Designing a minibinder against TrbM

The target is the TrbM protein from Halomonadaceae.

Target sequence: MRFFILIAGLFAAPFAMGQDLPRYDPEAYCQADTDSNSLYNLCIDDEQHYYDALRQRWSDVPADIKRYCIDDNQAGTGRPSYSMLELCISDEVDAAENESSFSFD

Starting binder: NEKKKNIAILFANKIAKILRKKSGRKAIRLVEKVVDQLVDRFGNEKLEEALEKLVSDFANGGVSPEAVKAFVELLLEIREEFMEED

Computed backbone of the complex, before any changes:
Amino acid sequence: MRFFILIAGLFAAPFAMGQDLPRYDPEAYCQADTDSNSLYNLCIDDEQHYYDALRQRWSDVPADIKRYCIDDNQAGTGRPSYSMLELCISDEVDAAENESSFSFD
Amino acid sequence: NEKKKNIAILFANKIAKILRKKSGRKAIRLVEKVVDQLVDRFGNEKLEEALEKLVSDFANGGVSPEAVKAFVELLLEIREEFMEED
């Protein structure tokens, strides 16, 4: 009976999925970082590539990682971007899968 | 050529953004991910060798503010070299 209560609590956890994928402005981001039409087009294609990758995997990203990377991507003086968001998400997910632990014992 | 130059500039700009905000092992790990992205998406055997050698040389030099600055300067030199090649 006590174990059923704990299991029911775990089943409620999926509703804490975290933030939606933010709506950035890739055109503004790429305009700020590029000085030619060909570099701008490459920057836009890169943003599209990582936006598409983020859309496919967003629901699988833990809520605390979503929050951290969104805040980190916005904390700088530059504009946020999907390429830099995906970079943070990938690093934090990899770190969570290879989490170190400390023990006094 | 212009396509290789633009790719190098795009990735150098990402690395510069990382190094302005992060330091230590976090910065190195993120730079390595950007290099992996470059190799995966635009792979060229000569570019892969050059970048892998630079990452290896940086890692062997340790992690210090001076080493980070030197690594950024080397990446910017590579960007300029690719721009001048074509």

Every structure here is a computed model, and every binding outcome is a prediction drawn from those models.

1. Q: Up, down, or flat: predicted binding after I18V/L30Q/E84A? A: Up, and this mutant becomes the working design. In binder helix 2, Gln30 keeps leucine's packing against target Leu87 and Asp91 and adds a hydrogen bond to Asp91, plausibly suiting this partly charged surface. Val18, in helix 1, still rests on target Leu87, while the binder's loop position 84 stays off the interface. The credit cannot be divided among the three.

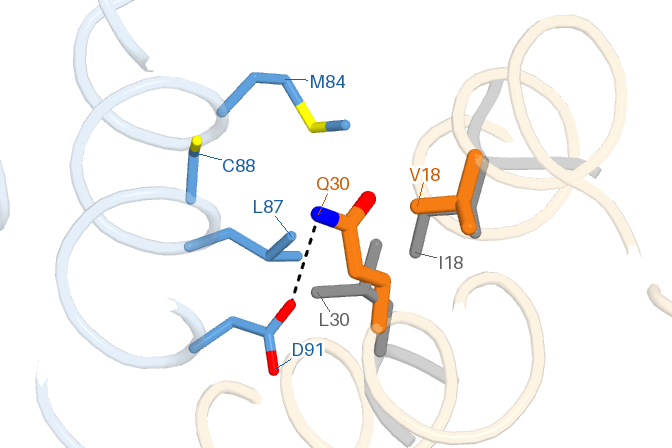
L30Q and I18V near target Leu87 and Asp91, with old side chains gray, new ones orange and target residues blue. Dashes in these pictures mark polar contacts in a single prediction; the text counts only contacts that most of the models share.

2. Q: Compared with the working design, does E2K/Q30L/K33R improve predicted binding? A: No, it declines. Binder Arg33, in helix 2, adds a salt bridge to target Asp91 alongside the one to Asp94, but Leu30 cannot hydrogen-bond to Asp91, which may cost more. Lys2, in helix 1, only grazes target Ser38.

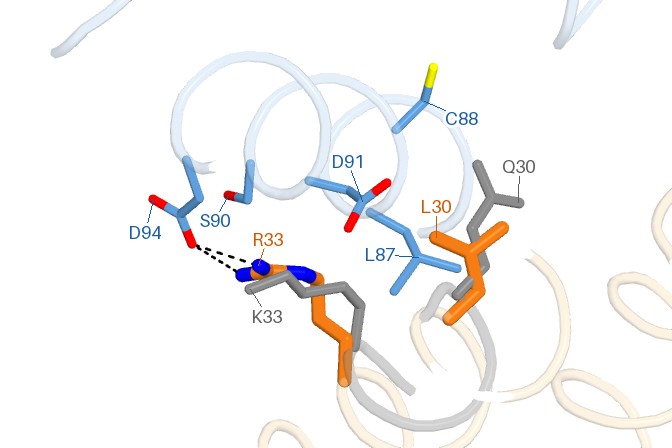
K33R and Q30L beside target Leu87, Asp91 and Asp94.

3. Q: How does V18W/Q37V change predicted binding? A: It erodes it severely, leaving no reliable docked structure. Binder Gln37, in helix 2, had hydrogen-bonded to target Glu86 and the Ser83 backbone, which valine's side chain cannot do. Tryptophan may also be too bulky where Val18 met target Leu87.

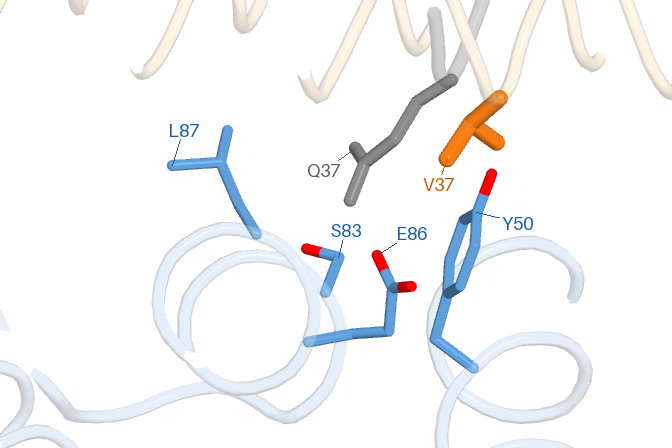
Q37V, overlaid on the earlier design's pose, near target Tyr50, Ser83 and Glu86.

4. Q: I need a binder at least as good as the working design. Is N13E/K14Q predicted to clear that bar? A: No, it falls far short, and its placement is uncertain. In binder helix 1, neutral Gln14 cannot keep lysine's salt bridge to target Asp46. Glu13 puts negative charge where asparagine brushed target Asp33, so repulsion may contribute.

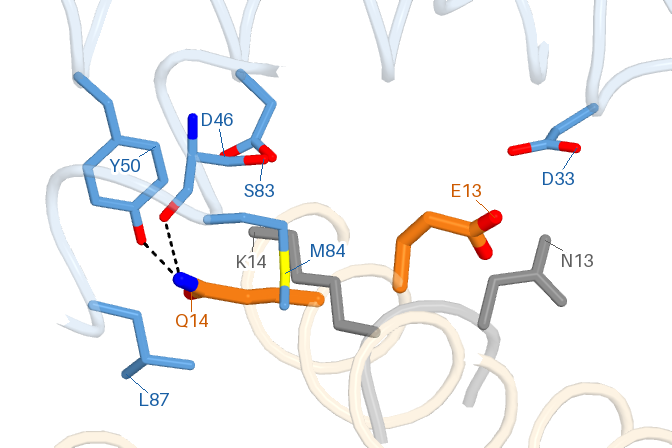
K14Q and N13E near target Asp33 and Asp46.

5. Q: Up, down, or flat: modeled binding after N6K/I7Q/K33R? A: Sharply down, with no dependable pose. Early in binder helix 1, Asn6 had hydrogen-bonded to target Ser38 and touched Leu39, while Ile7 lay against Leu42. Longer polar side chains may suit these leucines poorly. Arg33 preserves its position's positive charge.

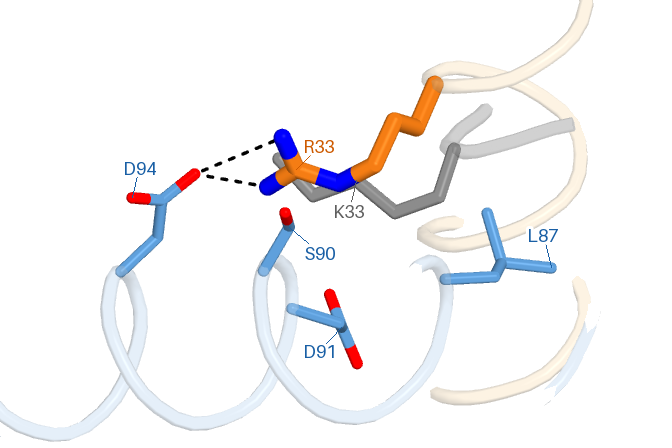
K33R near target Leu87 and Asp94.

6. Q: Does N6D/K17A/K33M improve on the working design's predicted binding? A: No, it declines. Binder Asp6 keeps the hydrogen bond to target Ser38. Ala17, in helix 1, loses target Tyr29 and the salt bridge to Asp33, while Met33 retains lysine's packing but not its bridge to target Asp94. The lost charge pairs are a likely cause.

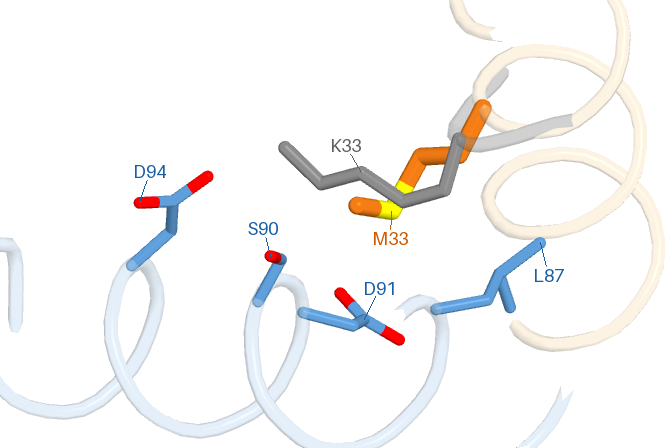
K33M beside target Leu87, Ser90 and Asp94.

7. Q: What does K33R/R79A do to predicted binding? A: It boosts it, and both substitutions join the working design. Binder Arg33 keeps the salt bridge to target Asp94 and the packing on Leu87 and Ser90, and binder Gln37 and Arg41 gain hydrogen bonds to target Tyr50. Position 79, in binder helix 4, makes no lasting contact before or after. K33R also appears in two poorer mutants, so its own contribution is unclear.

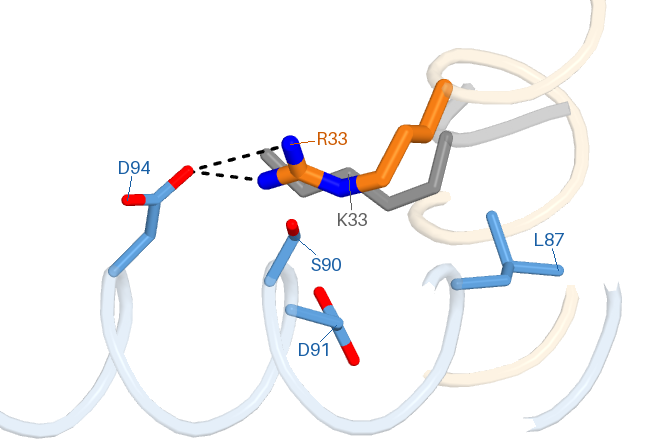
K33R with target Leu87, Ser90 and Asp94.

8. Q: Is E2K/N6D/Q30L predicted to at least match the working design? A: No, it falls far below, and the model cannot place it with confidence. Binder Leu30 again removes the side chain that hydrogen-bonds to target Asp91, and Asp6 brings negative charge to an acidic target. Position 2 had no stable contact to lose.

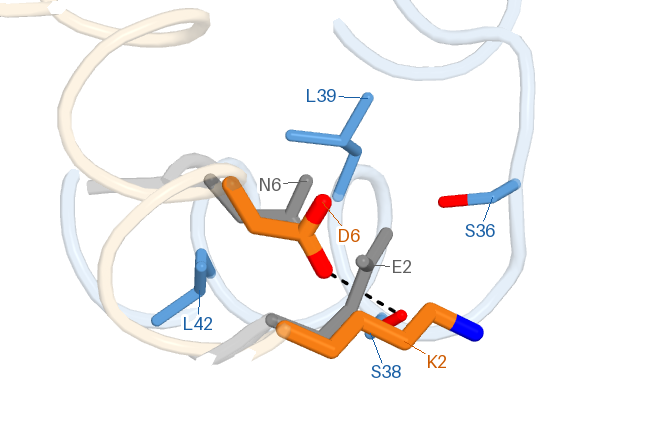
N6D and E2K near target Ser38, Leu39 and Leu42.

9. Q: Up, down, or flat: predicted binding after R33F/Q37R? A: Down. Binder Arg37 gains a salt bridge to target Glu86 and trades a hydrogen bond with Tyr50 for one with Ser90. Phe33, however, lies against target Asp91 and Asp94 with no charge to offer, probably a poor exchange for arginine's salt bridge.

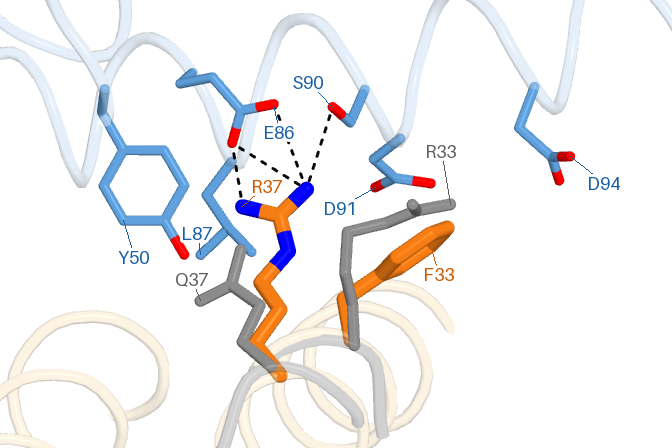
R33F and Q37R among target Tyr50, Glu86, Asp91 and Asp94.

10. Q: Next to the working design, is V34L/R41A expected to bind better? A: No, worse. In binder helix 2, Leu34 meets target Leu87 as valine did. Ala41 is too short to replace arginine, which paired with target Asp46, leaned on His49 and hydrogen-bonded to Tyr50. That loss seems the likelier cause.

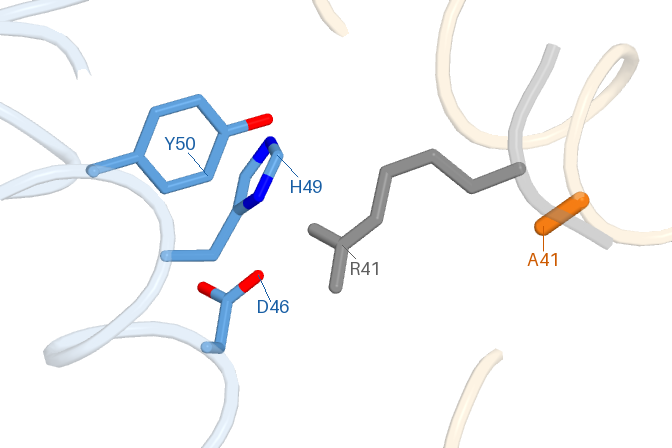
R41A opposite target Asp46, His49 and Tyr50.

11. Q: How does K3D/K26P affect modeled binding? A: It weakens it. Binder Pro26, in helix 2, gives up lysine's hydrogen bond to target Tyr68 and salt bridge to Glu92. Asp3, in helix 1, loses only a glancing touch on target Leu42, though its reversed charge may also matter.

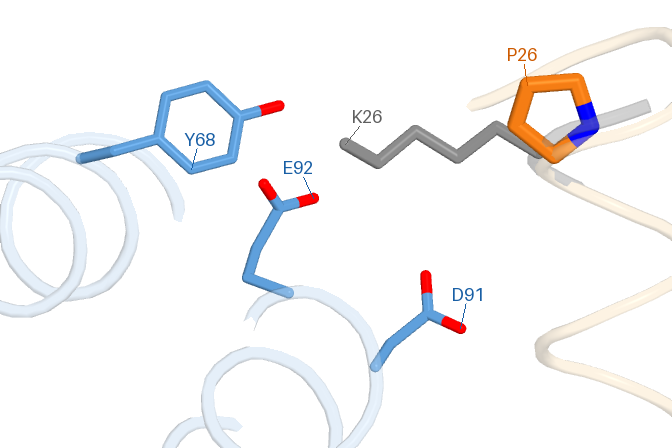
K26P near target Tyr68 and Glu92.

12. Q: Does K17M/V18I/K22Y meet the working design's standard in the predictions? A: No, it misses by a wide margin. Binder Met17 still packs against target Tyr29 and Met84 but cannot pair with Asp33. In the binder's loop, Tyr22 swaps a salt bridge to target Asp72 for a hydrogen bond and packing, and loses Tyr68. Ile18 stays as marginal as valine. Packing apparently does not replace charge here.

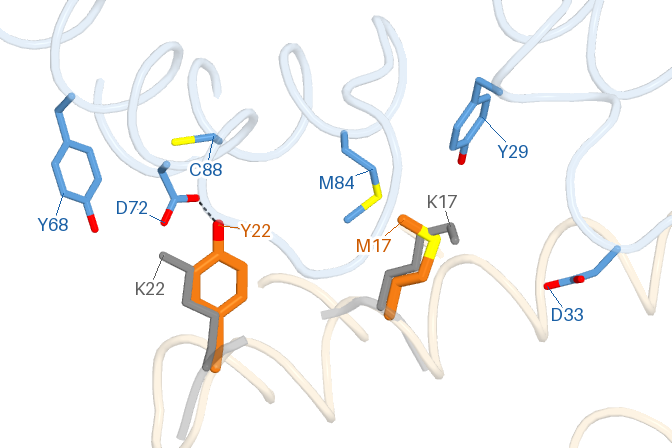
K17M and K22Y near target Tyr29, Asp33, Tyr68 and Asp72.

13. Q: Up, down, or flat: computed binding after K26Y/R33K/R41M? A: Far down, with no trustworthy pose. Binder Tyr26 and Met41 remove the charges that paired with target Glu92 and Asp46. Lys33 bridged to target Asp94 in earlier designs, so it seems the least likely cause.

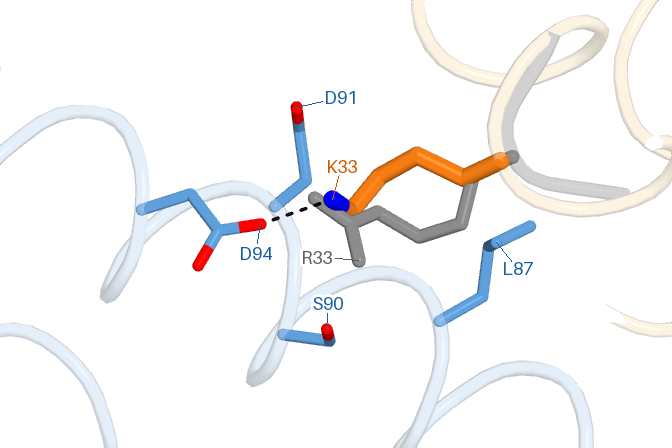
R33K near target Ser90 and Asp94.

14. Q: Compared with the working design, does V18A/K26H improve predicted binding? A: No, it declines steeply. Binder His26, shorter than lysine and mostly neutral, loses target Tyr68 and Glu92 and only skims Asp91. Ala18 loses a faint contact with target Leu87. The changes at position 26 suggest a need for both reach and charge.

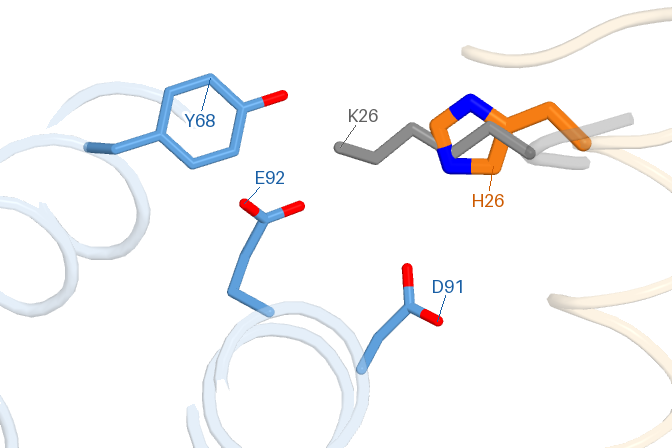
K26H near target Tyr68, Asp91 and Glu92.

15. Q: How does K17N/R33K/R41K change predicted binding? A: It erodes it badly, and the docking is unreliable. Binder Asn17 lacks the charge that paired with target Asp33. Lys33 and Lys41 stay positive, but lysine may not reproduce Arg41's simultaneous hold on target Asp46, His49 and Tyr50.

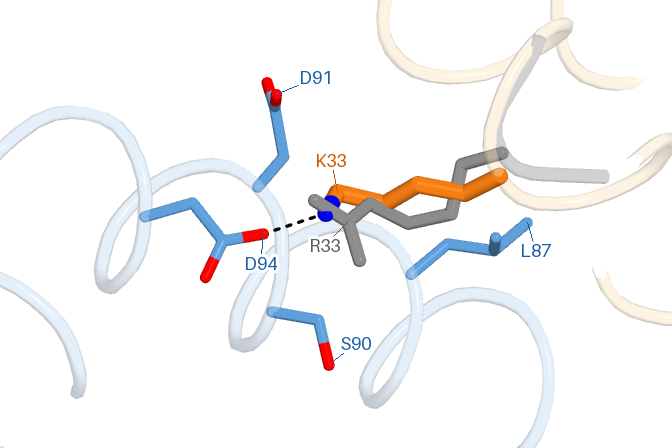
R33K beside target Leu87 and Asp94.

16. Q: I need at least the working design's predicted binding. Does K17P/Q30Y deliver it? A: No, it falls far short, with no settled pose. Binder Pro17 removes the charge facing target Asp33 and probably distorts helix 1. Tyr30 puts a bulky ring where glutamine hydrogen-bonded to target Asp91.

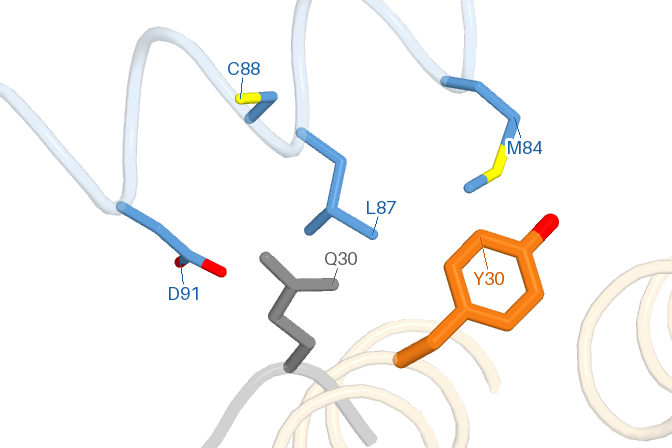
Q30Y near target Leu87 and Asp91.

The best design overall is mutant 7, carrying I18V/L30Q/K33R/R79A/E84A. Its modeled interface is confident, and it is predicted to bind far better than the starting binder.

Final binder: NEKKKNIAILFANKIAKVLRKKSGRKAIRQVERVVDQLVDRFGNEKLEEALEKLVSDFANGGVSPEAVKAFVELLLEIAEEFMAED

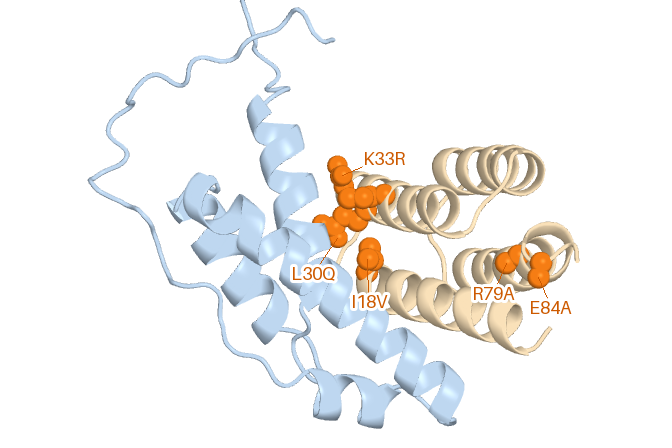
The final complex, with the target pale blue, the binder pale orange and side chains that differ from the start as orange spheres.

The predictions favor long, positively charged side chains along this acidic target. Binder Lys14 and Arg41 pair with target Asp46, Lys17 with Asp33, Lys21 and Lys22 with Asp72, Lys26 with Glu92, Arg29 with Asp91, and Arg33 with Asp94. They also favor amides at binder positions 6, 30 and 37, hydrogen-bonding to target Ser38, Asp91 and Tyr50 respectively. Nonpolar side chains supply packing: binder Ile7 on target Leu42, Ile9 on Leu39, Leu10 on Cys43, and Val34 on Leu87.

The models disfavor neutralizing the paired lysines and arginines, even when packing survives. Mutants that add acids to helix 1, prolines to the contacting helices, or aromatic rings at binder positions 18, 22, 26, 30 or 33 also fare worse. Every mutant combines substitutions, and binder positions 9, 10, 21 and 29 are never varied, so each position's preference remains an inference.